# A minibinder for a Methylobacterium DUF4376 protein

The target is a DUF4376 domain-containing protein from an unclassified Methylobacterium.

Target sequence: MAYAYEAHLAAEAGGTTWDGWAVAVNERALTRTLSEVTATLLDARKDSDPWTFADGVDRPLTNDRLKVLSLQIRRHIGVCLAVYNQVAAGIGAGAITTAEVDGAFADVDAIVLKAAS

Starting binder: SDDEIEEIRRFKRVLLEEFKVRADDYPEEARGLSRKERIALFNEEYTEKFFGYVRSARDRGRIDDFEYRRFLADFVFEMFKVIEKLVERSNQ

This is the structural model for those sequences.
């Protein structure tokens, strides 16, 4: 249980990627997606407006790409939780190793990117 | 717990419905705000209400940090859908 909890924390906090750049996944990122996508829907955001990636660097992100990124951030949180729930059920059954926990969370990025396409 | 999760989901549904009604009704042109400005203002108000409610639940130990962030993410997504529909309706 403790191993699975730490694996969940590491997978979620590790964030996701966009064009090879690390994207933070946290409360601040969620607040920013709400603000920036709302501005997009109300025609108040420009395609030249930036997004701050996990390395602290601001890069332009078009309005269409911002919407895709915001869905990917949400998806990352949901997938990490779903993987944890499956792993926790396996631990309760006494049938899962730490290698299997690591394997389950290694799939997160692929699942997130597939759903976002 | 399942009961706490469902209580939070019910509160979310209440807030989203209230937002829709207020934004759709355009209650007061006398305030001098455009439709877009009112949608943005009400979005901010209801987001603060929901985020504060869920943060309080986490702070009291009723949900954990992962559940907290899941609720925030779901609310953000559902608010996008509501605002998108409101914008589509006004363009017709």
């Amino acid at each position: 249980m403790a191993y699975a909890y730490e694996a969940h924390l590491a997978a979620e906090a590790g964030g996701t990627t966009w064009d090879g750049w690390a994207v933070a996944v946290n409360e601040r990122a969620l607040t920013r997606t709400l603000s920036e996508v709302t501005a997009t829907l109300l025609d108040a955001r420009k395609d030249s407006d930036p997004w701050t990636f996990a390395d602290g660097v601001d890069r332009p992100l078009t309005n269409d790409r911002l919407k895709v990124l915001s869905l990917q951030i949400r998806r990352h949180i949901g997938v990490c939780l779903a993987v944890y729930n499956q792993v926790a059920a396996g631990i309760g059954a006494g049938a899962i190793t730490t290698a299997e926990v690591d394997g389950a969370f290694a799939d997160v990025d692929a699942i997130v990117l597939k759903a976002a396409s | 717990s399942d009961d706490e999760i469902e209580e939070i989901r019910r509160f979310k549904r209440v807030l989203l419905e209230e937002f829709k009604v207020r934004a759709d009704d355009y209650p007061e042109e006398a305030r001098g705000l455009s439709r877009k400005e009112r949608i943005a203002l009400f979005n901010e108000e209801y987001t603060e209400k929901f985020f504060g409610y869920v943060r309080s639940a986490r702070d009291r130990g009723r949900i954990d940090d992962f559940e907290y962030r899941r609720f925030l993410a779901d609310f953000v997504f559902e608010m996008f859908k509501v605002i998108e529909k409101l914008v589509e309706r006004s363009n017709q």

Every structure and binding effect described here is a computational prediction rather than a measurement.

## The face around target Leu30 and Leu34

We began with Phe80 to Ile, in the binder's third helix, and got a far stronger predicted hit than the starting design. The phenylalanine had rested against target Thr33, Leu34 and Val37. Isoleucine kept Leu34 and Val37, while binder Phe77 took over Thr33. A smaller hydrophobic side chain probably let the helices settle together better. This design became the reference for what followed.

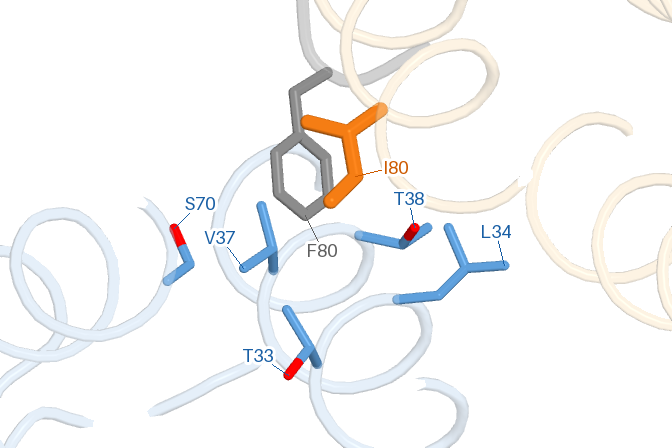
Phe80 to Ile near target Thr33, Leu34 and Val37, with the old side chain gray, the new one orange and target residues blue. Throughout, dashed lines are the polar contacts of just the one model drawn; the discussion ignores those that don't recur across predictions.

Next, Ile8 to Val, Arg69 to Leu and Ala73 to Asn were together a predicted gain for binding. Binder position 8 had no lasting target contact either way. Where Arg69 had only grazed the target, leucine nestled against its Glu12, Asn26, Leu30 and Ile77. Asn73 kept alanine's contact with target Leu30, added Arg74 and Ile77, and hydrogen-bonded to the Arg74 backbone. Either interface change could have helped, and all three mutations entered the reference.

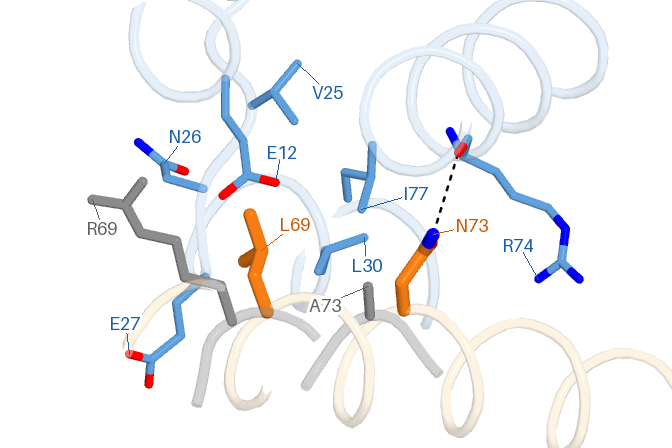
Arg69 to Leu and Ala73 to Asn, with target Glu12, Leu30, Arg74 and Ile77.

## Around target Thr38 and Leu42

With Lys36 to Glu, Ala40 to Leu and Phe75 to Tyr, predicted binding was preserved. In the binder's second helix, Glu36 lost lysine's salt bridge to target Asp43 and its hydrogen bond to the Leu42 backbone, while Leu40 made fuller contact with Leu42. Position 75 still only brushed target Leu34. These effects may have cancelled, or each been small. Like every tie, this left the reference unchanged.

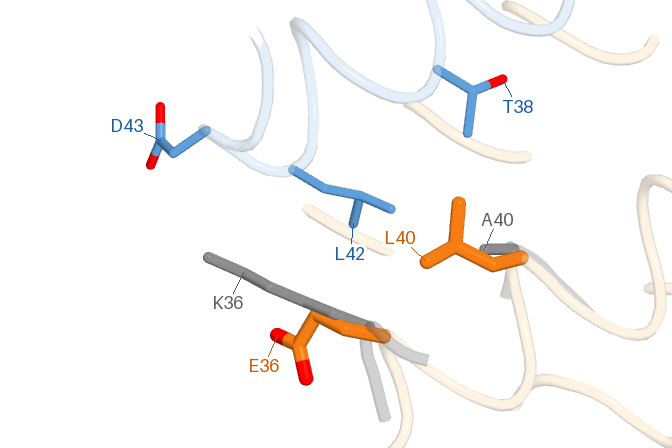
Lys36 to Glu and Ala40 to Leu beside target Leu42 and Asp43.

The binder with Ile83 to Gln was predicted to be a comparable hit. Isoleucine had leaned on target Thr38 and Leu41; glutamine gave up Leu41 but hydrogen-bonded to Thr38, apparently an even trade.

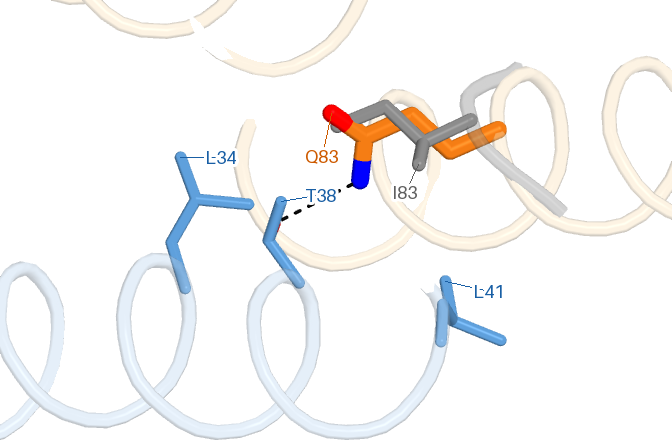
Ile83 to Gln near target Thr38 and Leu41.

Asn43 to Val, in the second helix, was predicted to be binding-neutral. Valine kept the contact with target Leu34 but could not replace the hydrogen bond to Thr38, so that bond seemed dispensable.

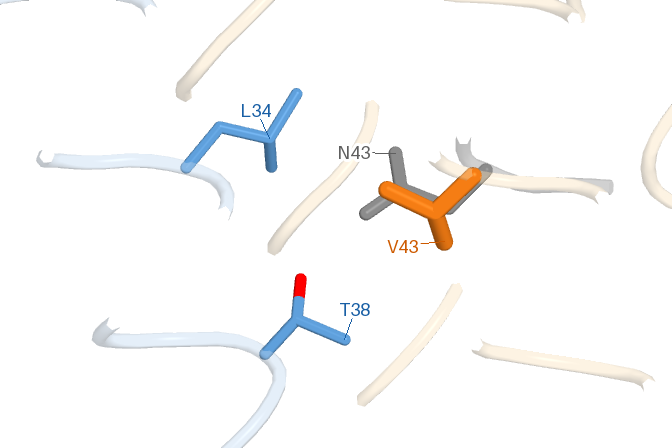
Asn43 to Val beside target Leu34 and Thr38.

## Along the binder's third helix

With Val76 to Met, predicted binding was diminished. Valine had sat against target Leu30 and Leu34, and methionine reached Thr33 as well. But binder Asn73 lost its hydrogen bond to the target backbone, and binder Asn43 shifted from Leu34 to Thr38. The longer side chain may have disturbed an already snug fit.

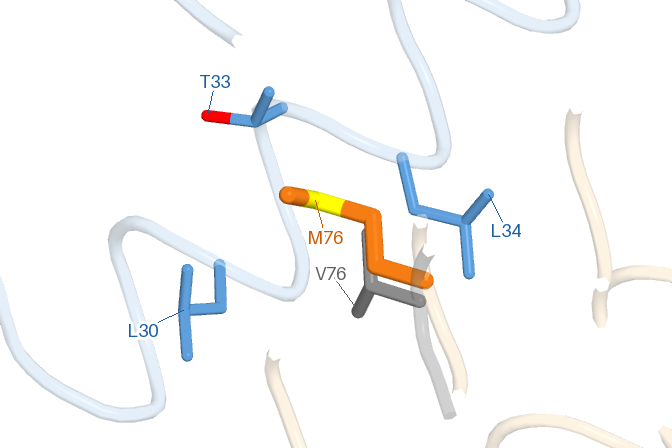
Val76 to Met among target Leu30, Thr33 and Leu34.

The binder with Ile83 to Thr came out as a comparable hit in the prediction. Threonine kept target Leu41 and let go of Thr38, the reverse of glutamine, suggesting that neither contact was essential alone.

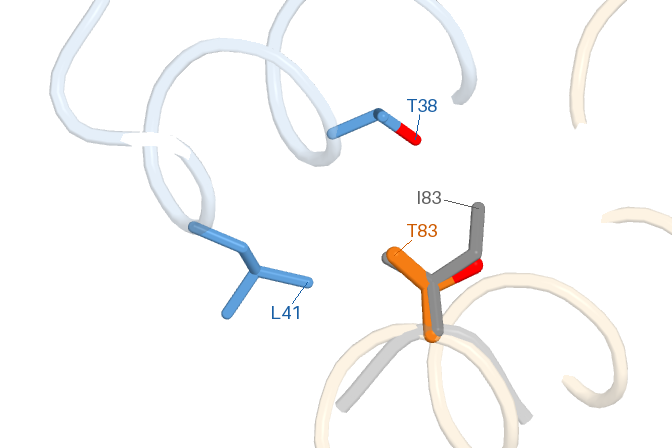
Ile83 to Thr near target Thr38 and Leu41.

Phe66 to Tyr, Leu69 to Tyr and Val76 to Thr were a large predicted loss for binding. Phe66 had covered target Tyr5, His8, Leu9 and Glu12, whereas tyrosine held only His8. Tyr69 turned toward target Leu9, Glu12 and Ala13, leaving Asn26, Leu30 and Ile77. Thr76 scarcely reached target Leu30 and Leu34. All three mutations added hydroxyls where nonpolar side chains had fitted, and we could not single one out.

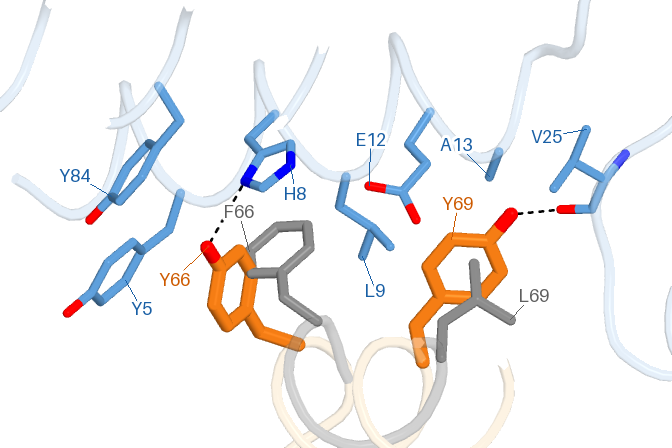
Leu69 to Tyr and Phe66 to Tyr, with target Tyr5, His8, Leu9, Glu12 and Ala13.

With Arg55 to Tyr and Asn73 to Trp, predicted binding was sharply diminished. Tyr55, in the second helix, lost arginine's salt bridge to target Glu27. Trp73 spread across target Val25, Ala29, Leu30, Thr33, Ile73 and Ile77, but gave up the hydrogen bond to the Arg74 backbone. The broader contact did not compensate, perhaps because of the missing polar links or the ring's bulk.

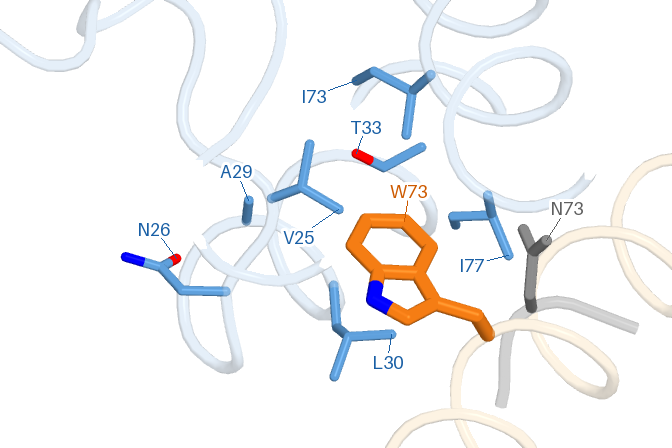
Asn73 to Trp among target Val25, Ala29, Leu30, Thr33, Ile73 and Ile77.

The binder with Thr47 to Asp, Phe77 to Gln and Ile80 to Arg was a far weaker predicted hit. Thr47 and Ile80 had both touched target Leu34, Ile80 also Val37, and Phe77 had lain against target Ser70 and Arg74. The mutant could not be placed reliably, so its contacts were unknown. Putting charges against a hydrophobic patch was a plausible cause.

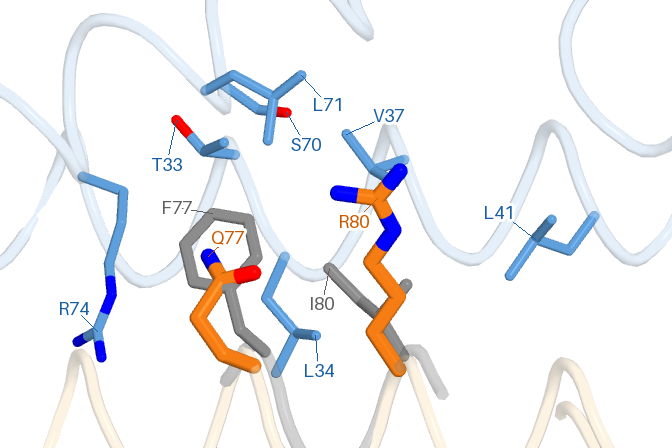
Ile80 to Arg and Phe77 to Gln, with target Leu34, Val37, Ser70 and Arg74.

Phe77 to Tyr was binding-neutral in the prediction. The ring lost target Ser70 but stayed against Arg74, so this site seemed to have room for a hydroxyl.

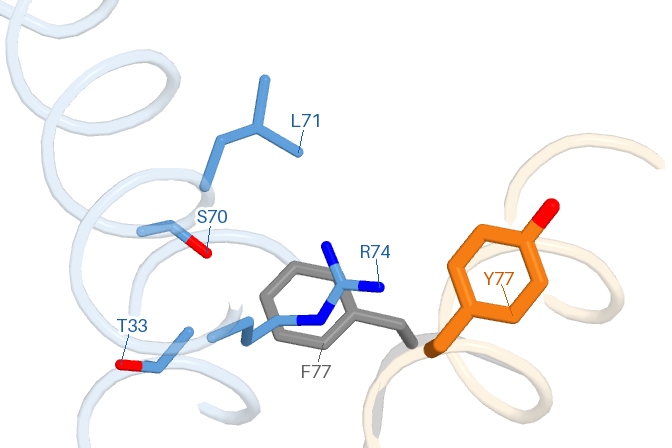
Phe77 to Tyr near target Ser70 and Arg74.

With Asn73 to Ala and Val76 to Leu, predicted binding was greatly diminished. Alanine kept only target Leu30, losing Ile77 and the backbone hydrogen bond to Arg74. Leucine touched target Leu30 and Leu34 as valine had, but binder Asn43 lost its hold on Leu34 and Thr38. A new salt bridge from binder Asp74 to target Arg74 did not make up the difference. As with methionine, extra bulk at 76 may have interfered, although losing Asn73 could also explain the result.

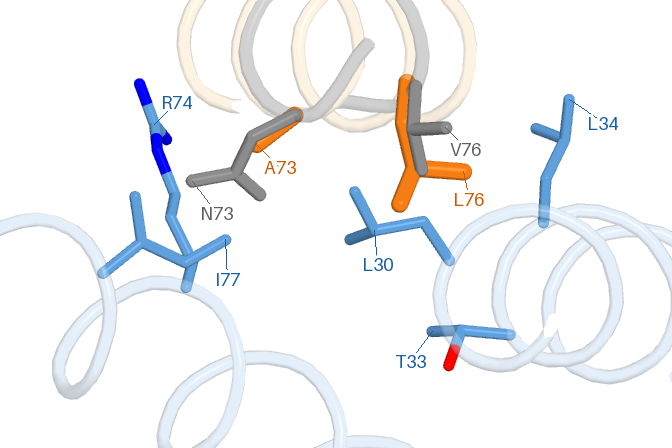
Asn73 to Ala and Val76 to Leu, with target Leu30, Leu34, Arg74 and Ile77.

## The charged flanks and the ends of the interface

The binder with Tyr68 to Arg was predicted to be a comparable hit. A hydrogen bond to target Glu27 became a salt bridge, and the carboxylate seemed equally content with either partner.

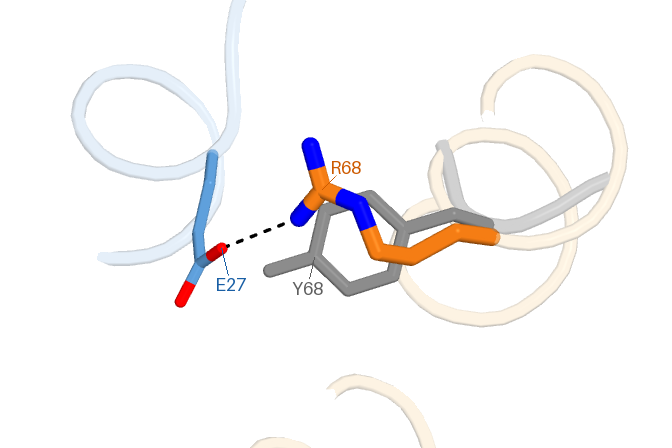
Tyr68 to Arg facing target Glu27.

Lys36 to Pro, Ala40 to Lys and Phe66 to Leu were together predicted to be binding-neutral. Pro36 lost lysine's polar links to target Leu42 and Asp43, and Lys40 found no stable partner. Leu66 kept phenylalanine's contacts with target Tyr5, His8, Leu9 and Glu12, suggesting that an aromatic ring was optional there.

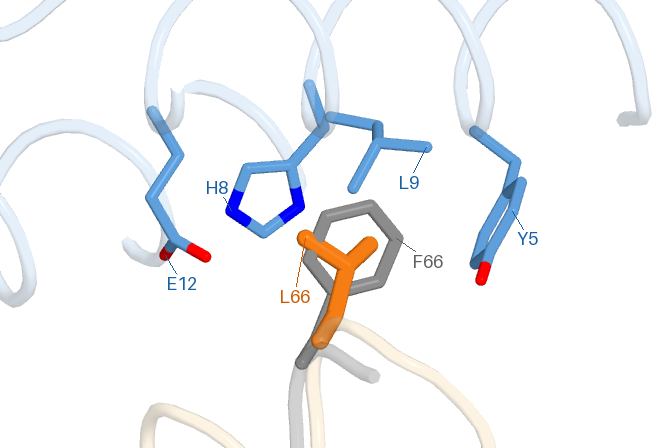
Phe66 to Leu against target Tyr5, His8, Leu9 and Glu12.

With Asp74 to Arg and Phe77 to Arg, predicted binding was severely diminished. In the reference, Asp74 had no persistent target contact, and Phe77 rested on target Ser70 and Arg74. No trustworthy arrangement emerged for the mutant. The added positive charges may have repelled the target's Arg74, and the ring was gone too.

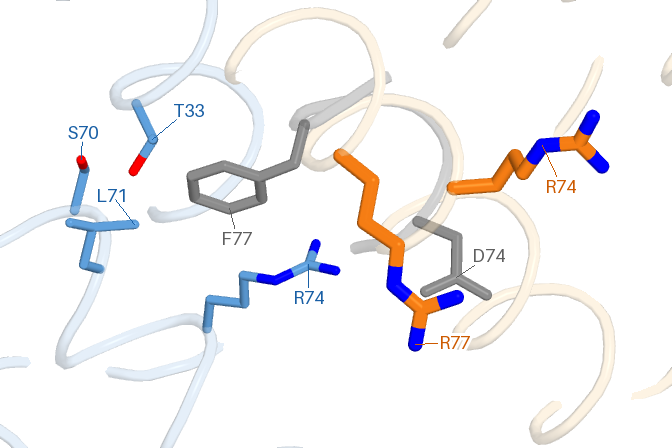
Phe77 to Arg and Asp74 to Arg, laid onto the earlier design's pose near target Ser70 and Arg74.

The binder with Lys36 to Arg was a comparable predicted hit. Arginine kept lysine's links to target Leu42 and Asp43 and added a hydrogen bond to the Leu41 backbone. Like the earlier changes here, it suggested that this edge contributed little.

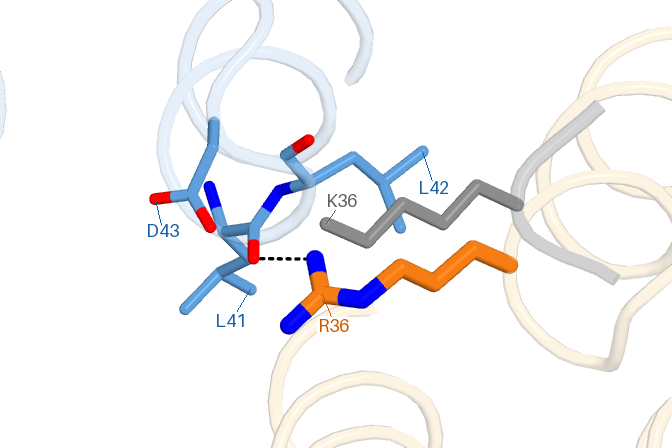
Lys36 to Arg beside target Leu41, Leu42 and Asp43.

Arg70 to Pro and Ile83 to Glu were a predicted gain for binding. Arginine had only skimmed target Leu81, while proline sat against both Ile77 and Leu81. Nearby, binder Phe66 left target Glu12 and reached Leu81 and Tyr84. Glu83 traded target Leu41 for a hydrogen bond to Thr38. Since glutamine had made that trade without benefit, the compact proline, near the start of its helix, was the likelier contributor, but it was never tried alone. Both mutations were kept.

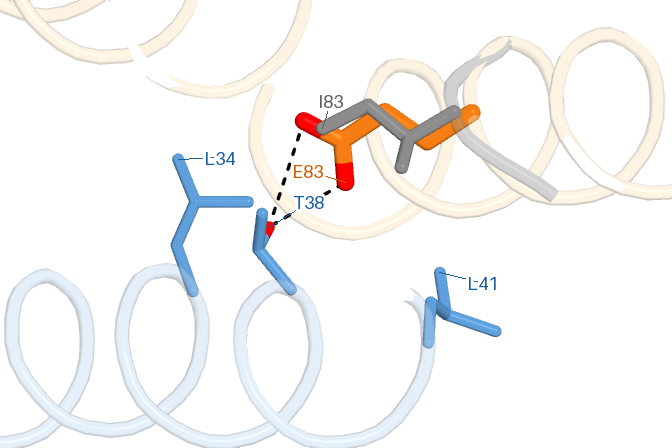
Ile83 to Glu near target Thr38 and Leu41.

## What this target wants

That last design was the best overall, predicted to bind far better than the start, with a confidently modelled interface. It carried Val8, Leu69, Pro70, Asn73, Ile80 and Glu83.

Final binder: SDDEIEEVRRFKRVLLEEFKVRADDYPEEARGLSRKERIALFNEEYTEKFFGYVRSARDRGRIDDFEYLPFLNDFVFEMIKVEEKLVERSNQ

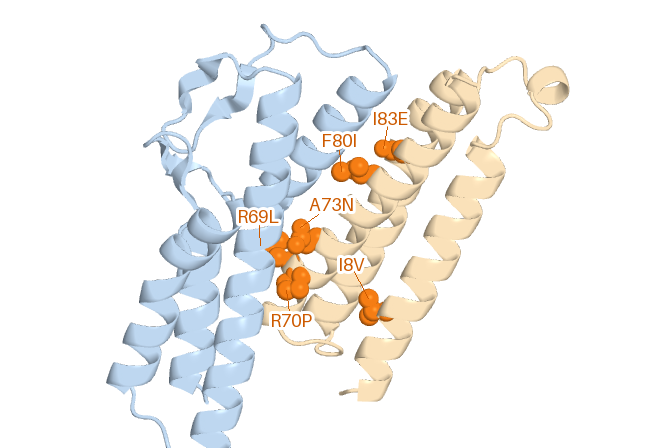
The final complex, with the target pale blue, the binder pale orange and side chains that differ from the start as orange spheres.

The predictions favored modest hydrophobic side chains against target Leu30, Leu34 and Val37, with the clearest evidence for isoleucine at binder position 80 and valine at 76. With less certainty, because they arrived in combinations, they favored Leu69, Pro70 and Asn73 around target Ile77, with the asparagine bonding to the Arg74 backbone.

Elsewhere on the binder, they accepted phenylalanine or leucine at 66 and either phenylalanine or tyrosine at 77. Target Glu27 took tyrosine or arginine at 68, and its salt bridge with binder Arg55 seemed worth keeping. Binder positions 36, 40, 43 and 83 were tolerant.

The predictions disfavored extra bulk at binder position 76, along with combinations that placed tryptophan at 73, tyrosines at 66 and 69, charges against target Leu34, or arginines beside target Arg74.